Changing a nanobody against PurS

The target was phosphoribosylformylglycinamidine synthase subunit PurS from Chloroflexota.

Target sequence: MELNMQIKANIYISLKPSVSDPQGLTISQSLQQLGFNGINSVRAGKYIEVTIESPSMKYAEDEINQMCEKLLANPIIEHYKFDLIASD

Starting nanobody, numbered sequentially along the chain: EVQLVESGGGLVQPGGSLRLSCAASGFPFNEYYMSWVRQAPGKGLEWVSYISSYGSQINYADSVKGRFTISRDNSKNTLYLQMNSLRAEDTASYYCARENVPLWAFDVWGQGTLVTVSS

Structure prediction before any mutation:
């Protein structure tokens, strides 16, 4: 018997605070050239959506966490968090 | 009403242990990352640890790694922080916080519980 639910993971990945972000620095400089004053910093990151079938939210959390650790994020320079939404 | 209520703080000697609890009510606790954040007297906020909704992802500030353990019991809507090998620099008010993951921010805070580590 297979009792699966469809789960969408919204995954938010960004560079660790101590890591330099050349993309963010370039965006900040361009925004200042466009006249946006008062910018203190810009940090760029990734947003990934993964849809899976899973027997529970707990199993899905573990699986998504493993995907992030093994592929979706670089654990040396990035951190991540995610929301799980069941859609069945 | 959404609430977080911390307890378990007190006075402890260096090297001692304390276990903090945070009782959550008014929201689906098992859907949120939860954090502990502390504030030493006269200082800014320092993030201590977070735990994902079901505990698959746990992280600590370097200053507490190996000494503190975060946990949660979703059946009791309770977050815990086991603090071992306490030091004077751990003296702070400890706050339980609910995370808003898309915003990388904390949107609900408890009142805090005071931990004092002194000889």
């Amino acid at each position: 018997m297979e009792l699966n639910m469809q789960i969408k993971a919204n995954i938010y990945i960004s560079l660790k605070p101590s890591v330099s972000d050349p993309q963010g620095l370039t965006i900040s400089q361009s925004l200042q050239q466009l006249g946006f004053n008062g910018i203190n910093s810009v940090r760029a990151g990734k947003y990934i959506e993964v849809t899976i079938e899973s027997p529970s939210m707990k199993y899905a959390e573990d699986e998504i966490n493993q995907m992030c650790e093994k592929l979706l994020a670089n654990p040396i320079i990035e951190h991540y968090k995610f929301d799980l939404i069941a859609s069945d | 009403e959404v609430q977080l209520v911390e307890s378990g703080g007190g006075l402890v000697q260096p090297g001692g242990s304390l276990r903090l609890s945070c009782a959550a009510s008014g929201f689906p606790f098992n859907e949120y990352y939860m954090s502990w954040v502390r504030q030493a007297p006269g200082k800014g906020l320092e993030w201590v640890s977070y735990i994902s909704s079901y505990g698959s992802q746990i992280n600590y500030a370097d200053s507490v790694k190996g000494r503190f353990t975060i946990s949660r019991d979703n059946s009791k809507n309770t977050l815990y922080l086991q603090m071992n090998s306490l030091r004077a620099e751990d003296t702070a008010s400890y706050y339980c916080a609910r995370e808003n993951v898309p915003l990388w921010a904390f949107d609900v805070w408890g009142q805090g519980t005071l931990v004092t580590v002194s000889s």

Every structure and outcome here was predicted by computer, and none was measured.

Step 1. The starting design served as the reference. S53E changed a CDR2 serine whose backbone hydrogen-bonded to Glu61, on a helix of the target. The variant scored far below the reference and had no reliable binding pose. A negative charge so close to Glu61 was probably repelled.

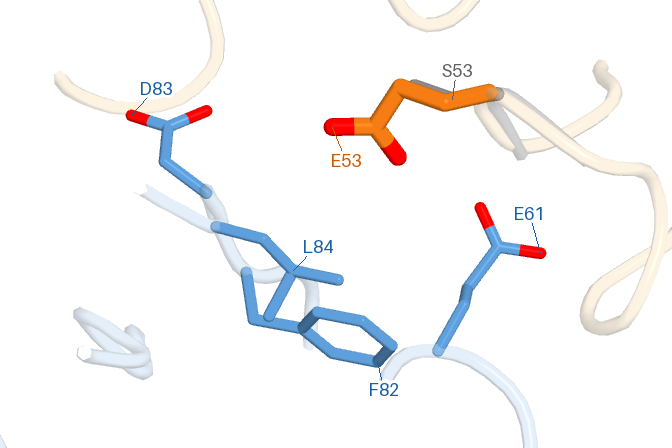
S53E near target Glu61 and Phe82, with the old side chain in gray, the new one in orange and target residues in blue. These views use one predicted model apiece and draw its polar contacts as dashes; some don't hold up in repeat predictions, and the text doesn't count them.

Step 2. Y33A, Y50W and E99Q changed three binder residues around Lys81, on a target strand. Tyr33 and Tyr50 lay against this lysine, Glu99 formed a salt bridge with it, and Tyr33 also hydrogen-bonded to the backbone of target Phe82. The design ranked far lower, with its placement uncertain. Losing both a ring and a charge beside the lysine may explain this, though the individual effects could not be separated.

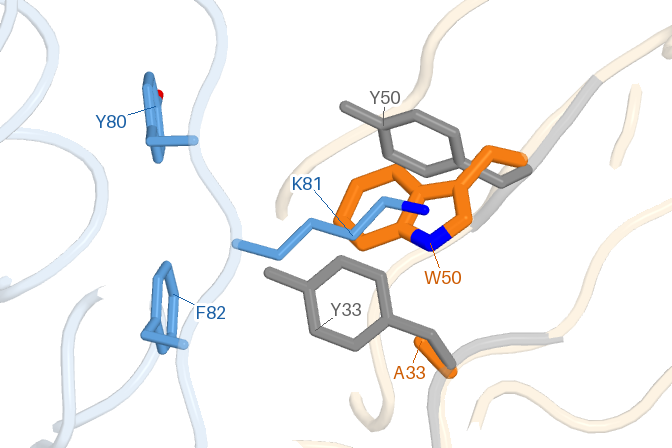
Y50W and Y33A, overlaid on the reference pose near target Tyr80, Lys81 and Phe82.

Step 3. Y54R replaced a CDR2 tyrosine that rested on the target's Met57, Lys58 and Glu61 and made a backbone hydrogen bond to Glu61. The modelled interaction got much weaker, and no dependable pose emerged. A flexible, charged arginine was probably a poor substitute for a flat ring on this helix.

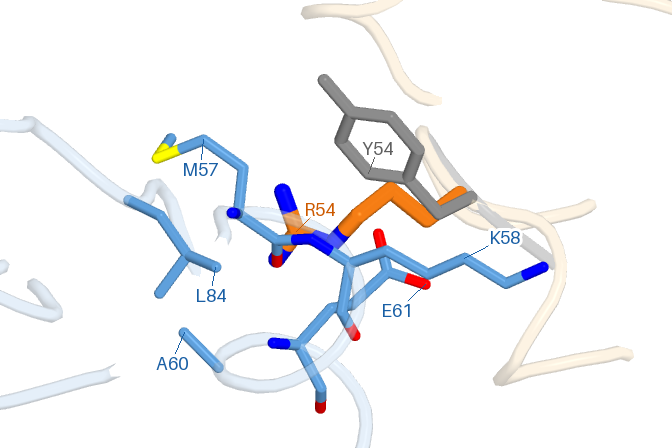
Y54R, overlaid on the reference pose beside target Met57, Lys58 and Glu61.

Step 4. S53H and Y54R, at two positions bonded to target Glu61, were combined with W104L in CDR3. There the binder's Trp104 covered the target's Tyr12, His79, Tyr80 and Lys81. The result scored far below the reference and could not be placed with confidence. Y54R had done as much alone, so little could be learned about the other two changes.

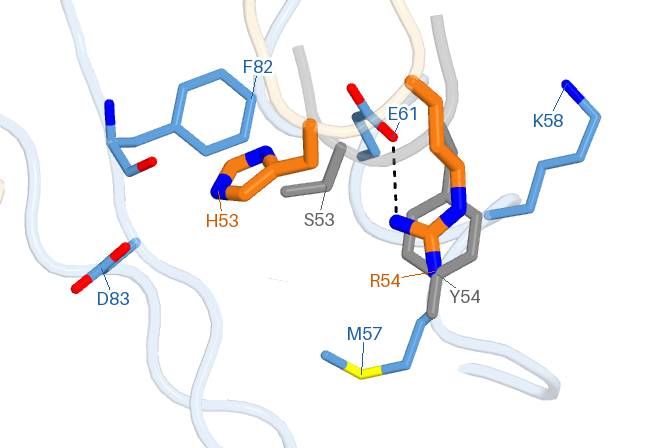
Y54R and S53H near target Met57, Lys58, Glu61 and Phe82.

Step 5. S53T added a methyl group to the serine whose backbone bonded to target Glu61. This variant ranked lower. The threonine kept that bond and added a second one to Glu61, so the contacts did not explain the decline. An extra hydrogen bond was no guarantee of a better prediction.

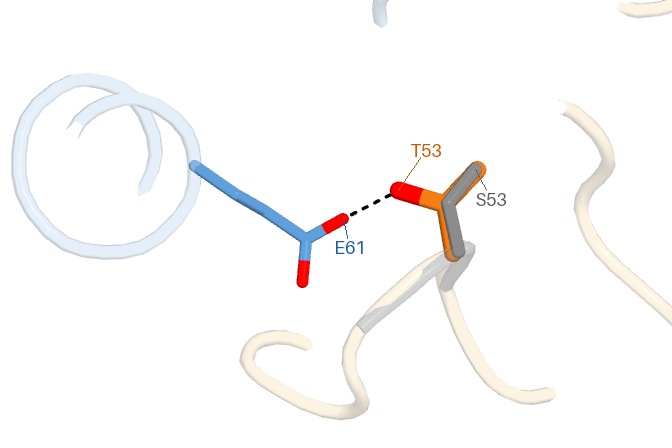
S53T beside target Glu61.

Step 6. Y54L put leucine in place of the ring lying on target Met57, Lys58 and Glu61. The design fell far below the reference in score and lacked a trustworthy pose. Taken with the arginine result, this suggested that the site needed an aromatic ring, and that hydrophobicity alone was insufficient.

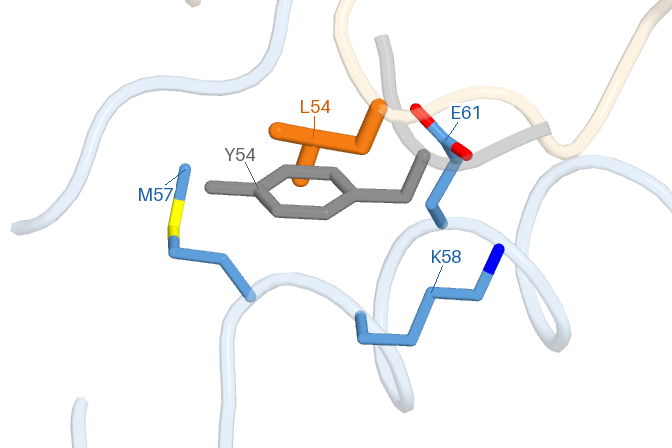
Y54L beside target Met57, Lys58 and Glu61.

Step 7. Q57H changed a CDR2 glutamine that touched target Tyr80 and hydrogen-bonded to its backbone. The modelled interaction got stronger, and this design became the reference. The histidine lay against both Tyr80 and the target's Asn65, while the backbone bond disappeared, as did the bond from binder Tyr33 to target Phe82. A compact ring spanning strand and helix apparently outweighed those losses.

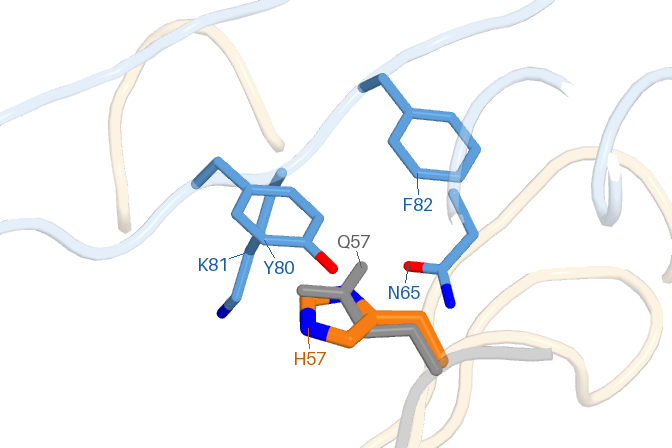
Q57H near target Asn65, Tyr80, Lys81 and Phe82.

Step 8. P102R replaced a CDR3 proline that leaned on target Tyr12. It scored above the reference and was carried forward with Q57H. The arginine also leaned on Tyr12 and gained no new partner, leaving the cause unclear. Its positive charge may have suited the aromatic ring or the nearby target Asp83, although no salt bridge was seen.

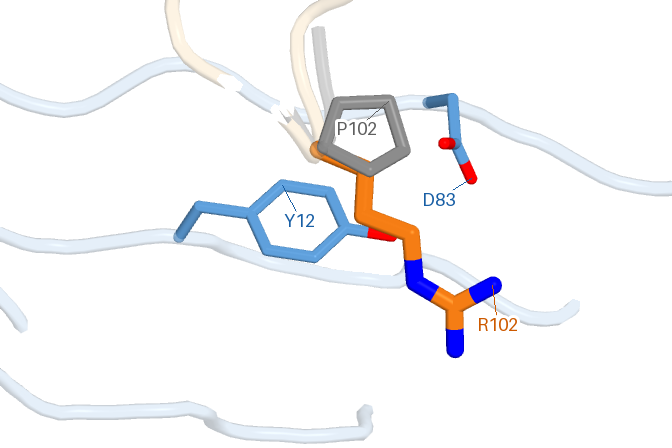
P102R near target Tyr12 and Asp83.

Step 9. S53E, Y54F and S56T changed three CDR2 residues that all bonded to target Glu61. Binder Ser56 also hydrogen-bonded to target Asp62 and Asn65. The combination ranked far lower, without a reliable pose. S53E had been very costly in step 1 and could account for this alone.

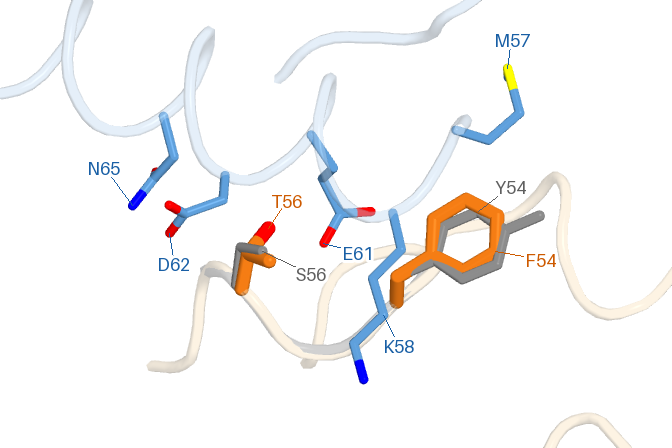
S56T and Y54F, overlaid on the reference pose along target Met57, Lys58, Glu61, Asp62 and Asn65.

Step 10. S56Y, V101A and W104F touched both loops. Ser56 bonded to the target helix at Glu61, Asp62 and Asn65. On the target strands, Val101 met Tyr12, Lys81 and Asp83, and Trp104 covered Tyr12 and His79 through Lys81. The design ranked higher and became the reference, with all three changes kept.

The binder's new Tyr56 lay along target Lys58, Glu61 and Asp62, giving up the serine's side-chain bonds but keeping its backbone bonds to Glu61 and Asn65. Ala101 touched only Tyr12, while Phe104 kept the tryptophan's partners and added target Ser14. Binder Glu99 lost its packing against Lys81 but retained the salt bridge. Broader coverage of the helix or a closer CDR3 fit may have helped, but no single change could be credited.

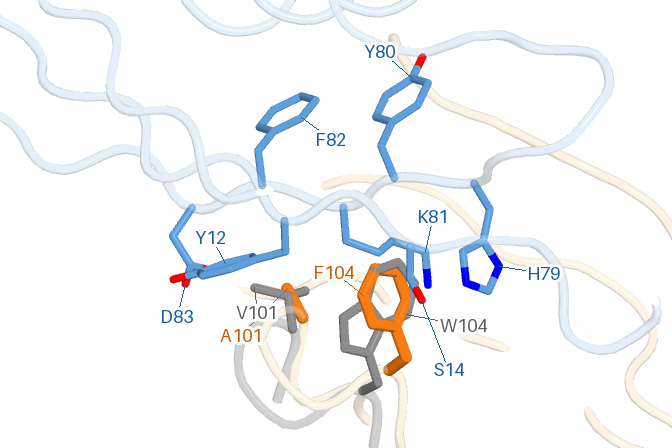
W104F and V101A against target Tyr12, Ser14, His79, Tyr80, Lys81 and Asp83.

Step 11. S53V replaced the serine whose backbone bonded to target Glu61. It scored level with the reference and was not adopted. Valine preserved the bond, suggesting that the hydroxyl was dispensable. Why the similarly shaped threonine had fared worse was unclear, though it had been tried on an earlier reference.

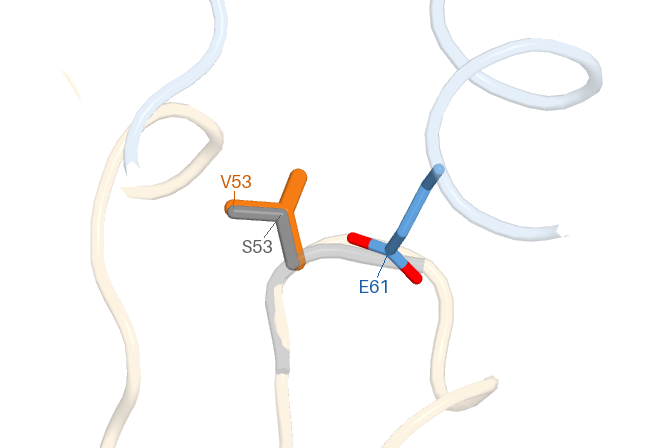
S53V beside target Glu61.

Step 12. E99Y changed the CDR3 glutamate that formed a salt bridge with target Lys81. The modelled interaction became far weaker, and the pose was uncertain. Tyrosine could not supply the negative charge, and its bulk may have crowded the rings already around the lysine.

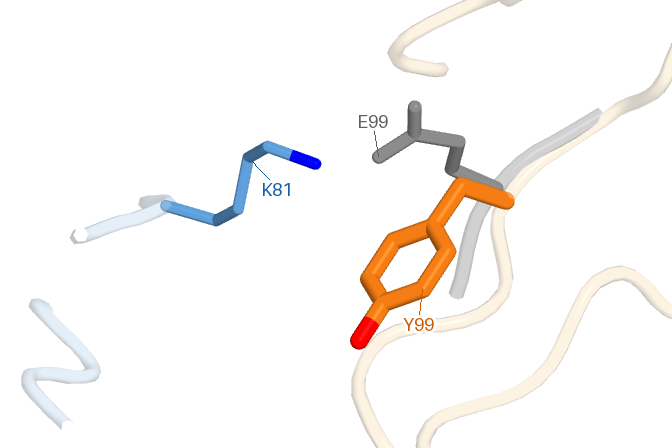
E99Y, overlaid on the reference pose beside target Lys81.

Step 13. Y54F removed the hydroxyl from the ring resting on target Met57, Lys58 and Glu61. The ranking was essentially unchanged, and the reference stayed. Phenylalanine reproduced all the tyrosine's contacts. Set against arginine and leucine, this pointed to the ring as the part that mattered.

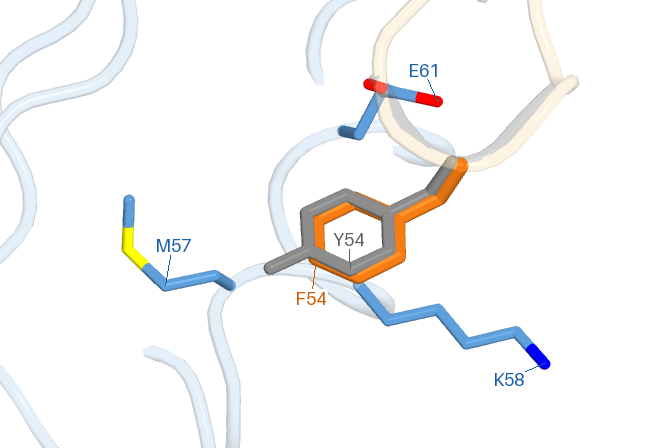
Y54F beside target Met57, Lys58 and Glu61.

Step 14. Y50W, E99D and F104Y changed three binder residues contacting target Lys81, of which Phe104 also covered target Tyr12, Ser14, His79 and Tyr80. The variant scored far below the reference. Trp50 still touched Lys81, and Asp99 kept the salt bridge. Tyr104 hydrogen-bonded to the backbones of Tyr12 and Lys81 but no longer rested on Tyr12, Ser14 or Tyr80. That lost packing may have contributed, although the other two changes could also have been responsible.

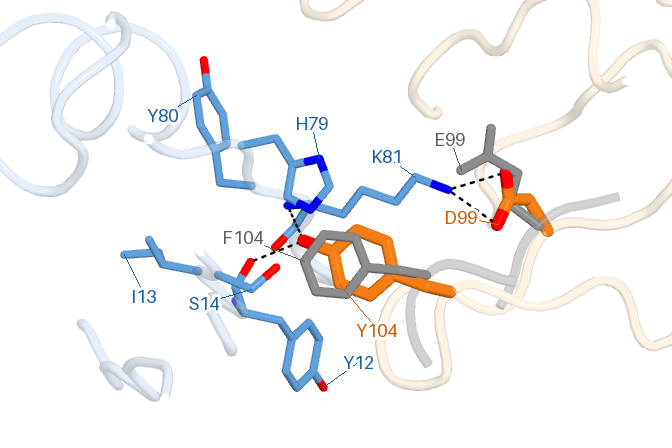
F104Y and E99D near target Tyr12, Ser14, His79, Tyr80 and Lys81.

Step 15. Y50E, S53H and Y54R replaced the tyrosine against target Lys81 and two residues bonded to target Glu61. The design ranked far lower. Several contacts appeared, including a salt bridge from Glu50 to Lys81 and a hydrogen bond from His53 to the backbone of target Phe82. However, Arg54 packed only against target Met57, and the binder's residues 53, 55 and 56 lost their backbone bonds to the helix. The gains probably could not offset that loosened hold.

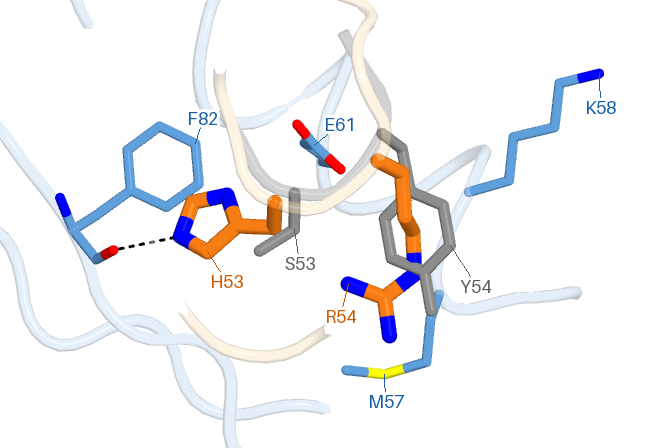
Y54R and S53H near target Met57, Lys58, Glu61 and Phe82.

Step 16. N30D changed a CDR1 asparagine that had no persistent contact with the target. The modelled interaction stayed about as strong, and the change was not kept. The aspartate made no lasting contact either, which likely explained the lack of effect.

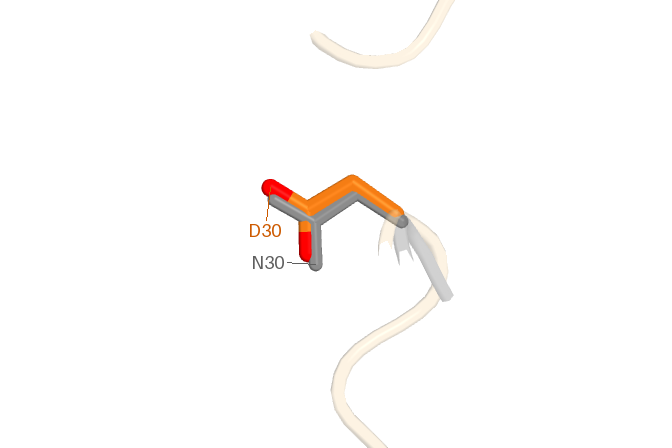
N30D, with no target residue close enough to be drawn.

Step 17. Y50H put a smaller, more polar ring in place of the tyrosine against target Lys81. This scored far below the reference. The histidine still touched Lys81, but binder Phe104 lost contact with target Tyr80. Tyr50 may therefore have supported the neighbouring CDR3 packing as well as flanking the lysine.

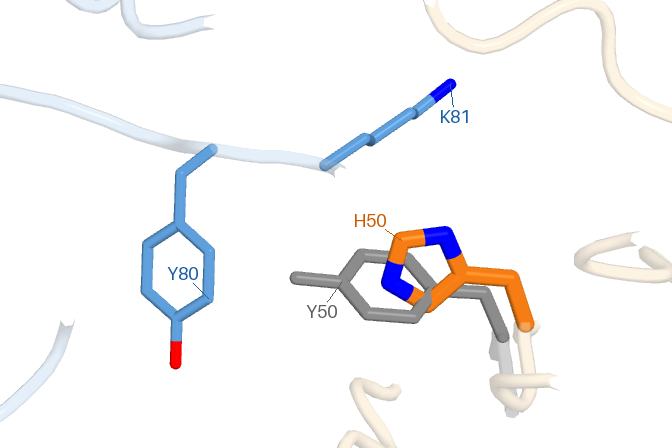
Y50H near target Tyr80 and Lys81.

Step 18. Y56E, R102K and F104Y changed the binder's ring on target Lys58, Glu61 and Asp62, its arginine on target Tyr12, and its ring across the target strands. The modelled interaction got much weaker, and no convincing pose was found. A glutamate facing two acidic residues was a plausible cause, but none of these changes was tested alone.

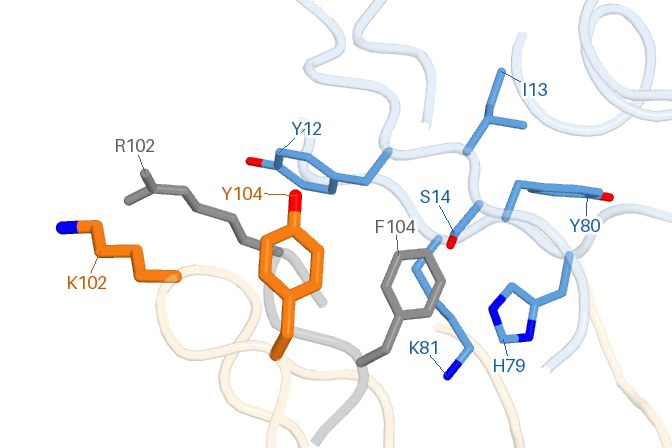
F104Y and R102K, overlaid on the reference pose near target Tyr12, Ser14, His79, Tyr80 and Lys81.

The best design overall came from step 10 and carried S56Y, Q57H, V101A, P102R and W104F. It ranked far higher than the start and had a confidently predicted interface, in which binder His57 also hydrogen-bonded to target Tyr80.

Final sequence: EVQLVESGGGLVQPGGSLRLSCAASGFPFNEYYMSWVRQAPGKGLEWVSYISSYGYHINYADSVKGRFTISRDNSKNTLYLQMNSLRAEDTASYYCARENARLFAFDVWGQGTLVTVSS

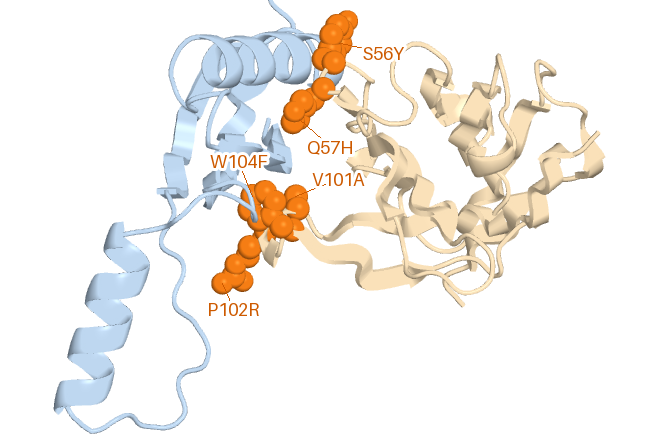
The whole final complex, with the target in pale blue, the binder in pale orange and the side chains that differ from the start as orange spheres.

The predictions favored a binder that held both the target's helix and its neighbouring strands. On the helix, target Glu61 anchored CDR2 through hydrogen bonds to the Ser52 side chain and the backbone of residues 53 to 56. Binder position 53 did best with serine or valine, and position 54 with tyrosine or phenylalanine. Tyr56 extended the helix contact in the best design, and His57 linked target Asn65 to Tyr80.

On the strands, the predictions favored surrounding target Lys81 with the binder's Tyr33, Tyr50, acidic Glu99 and Phe104. Arginine at 102 was preferred to proline against target Tyr12, with Ala101 alongside. Tyr56, Ala101 and Phe104 were supported only as a set.

The predictions argued against glutamate or threonine at binder position 53, a non-aromatic residue at 54, histidine at 50 and tyrosine at 99. They also gave no reason to trade ring packing or the backbone hold on Glu61 for extra polar contacts.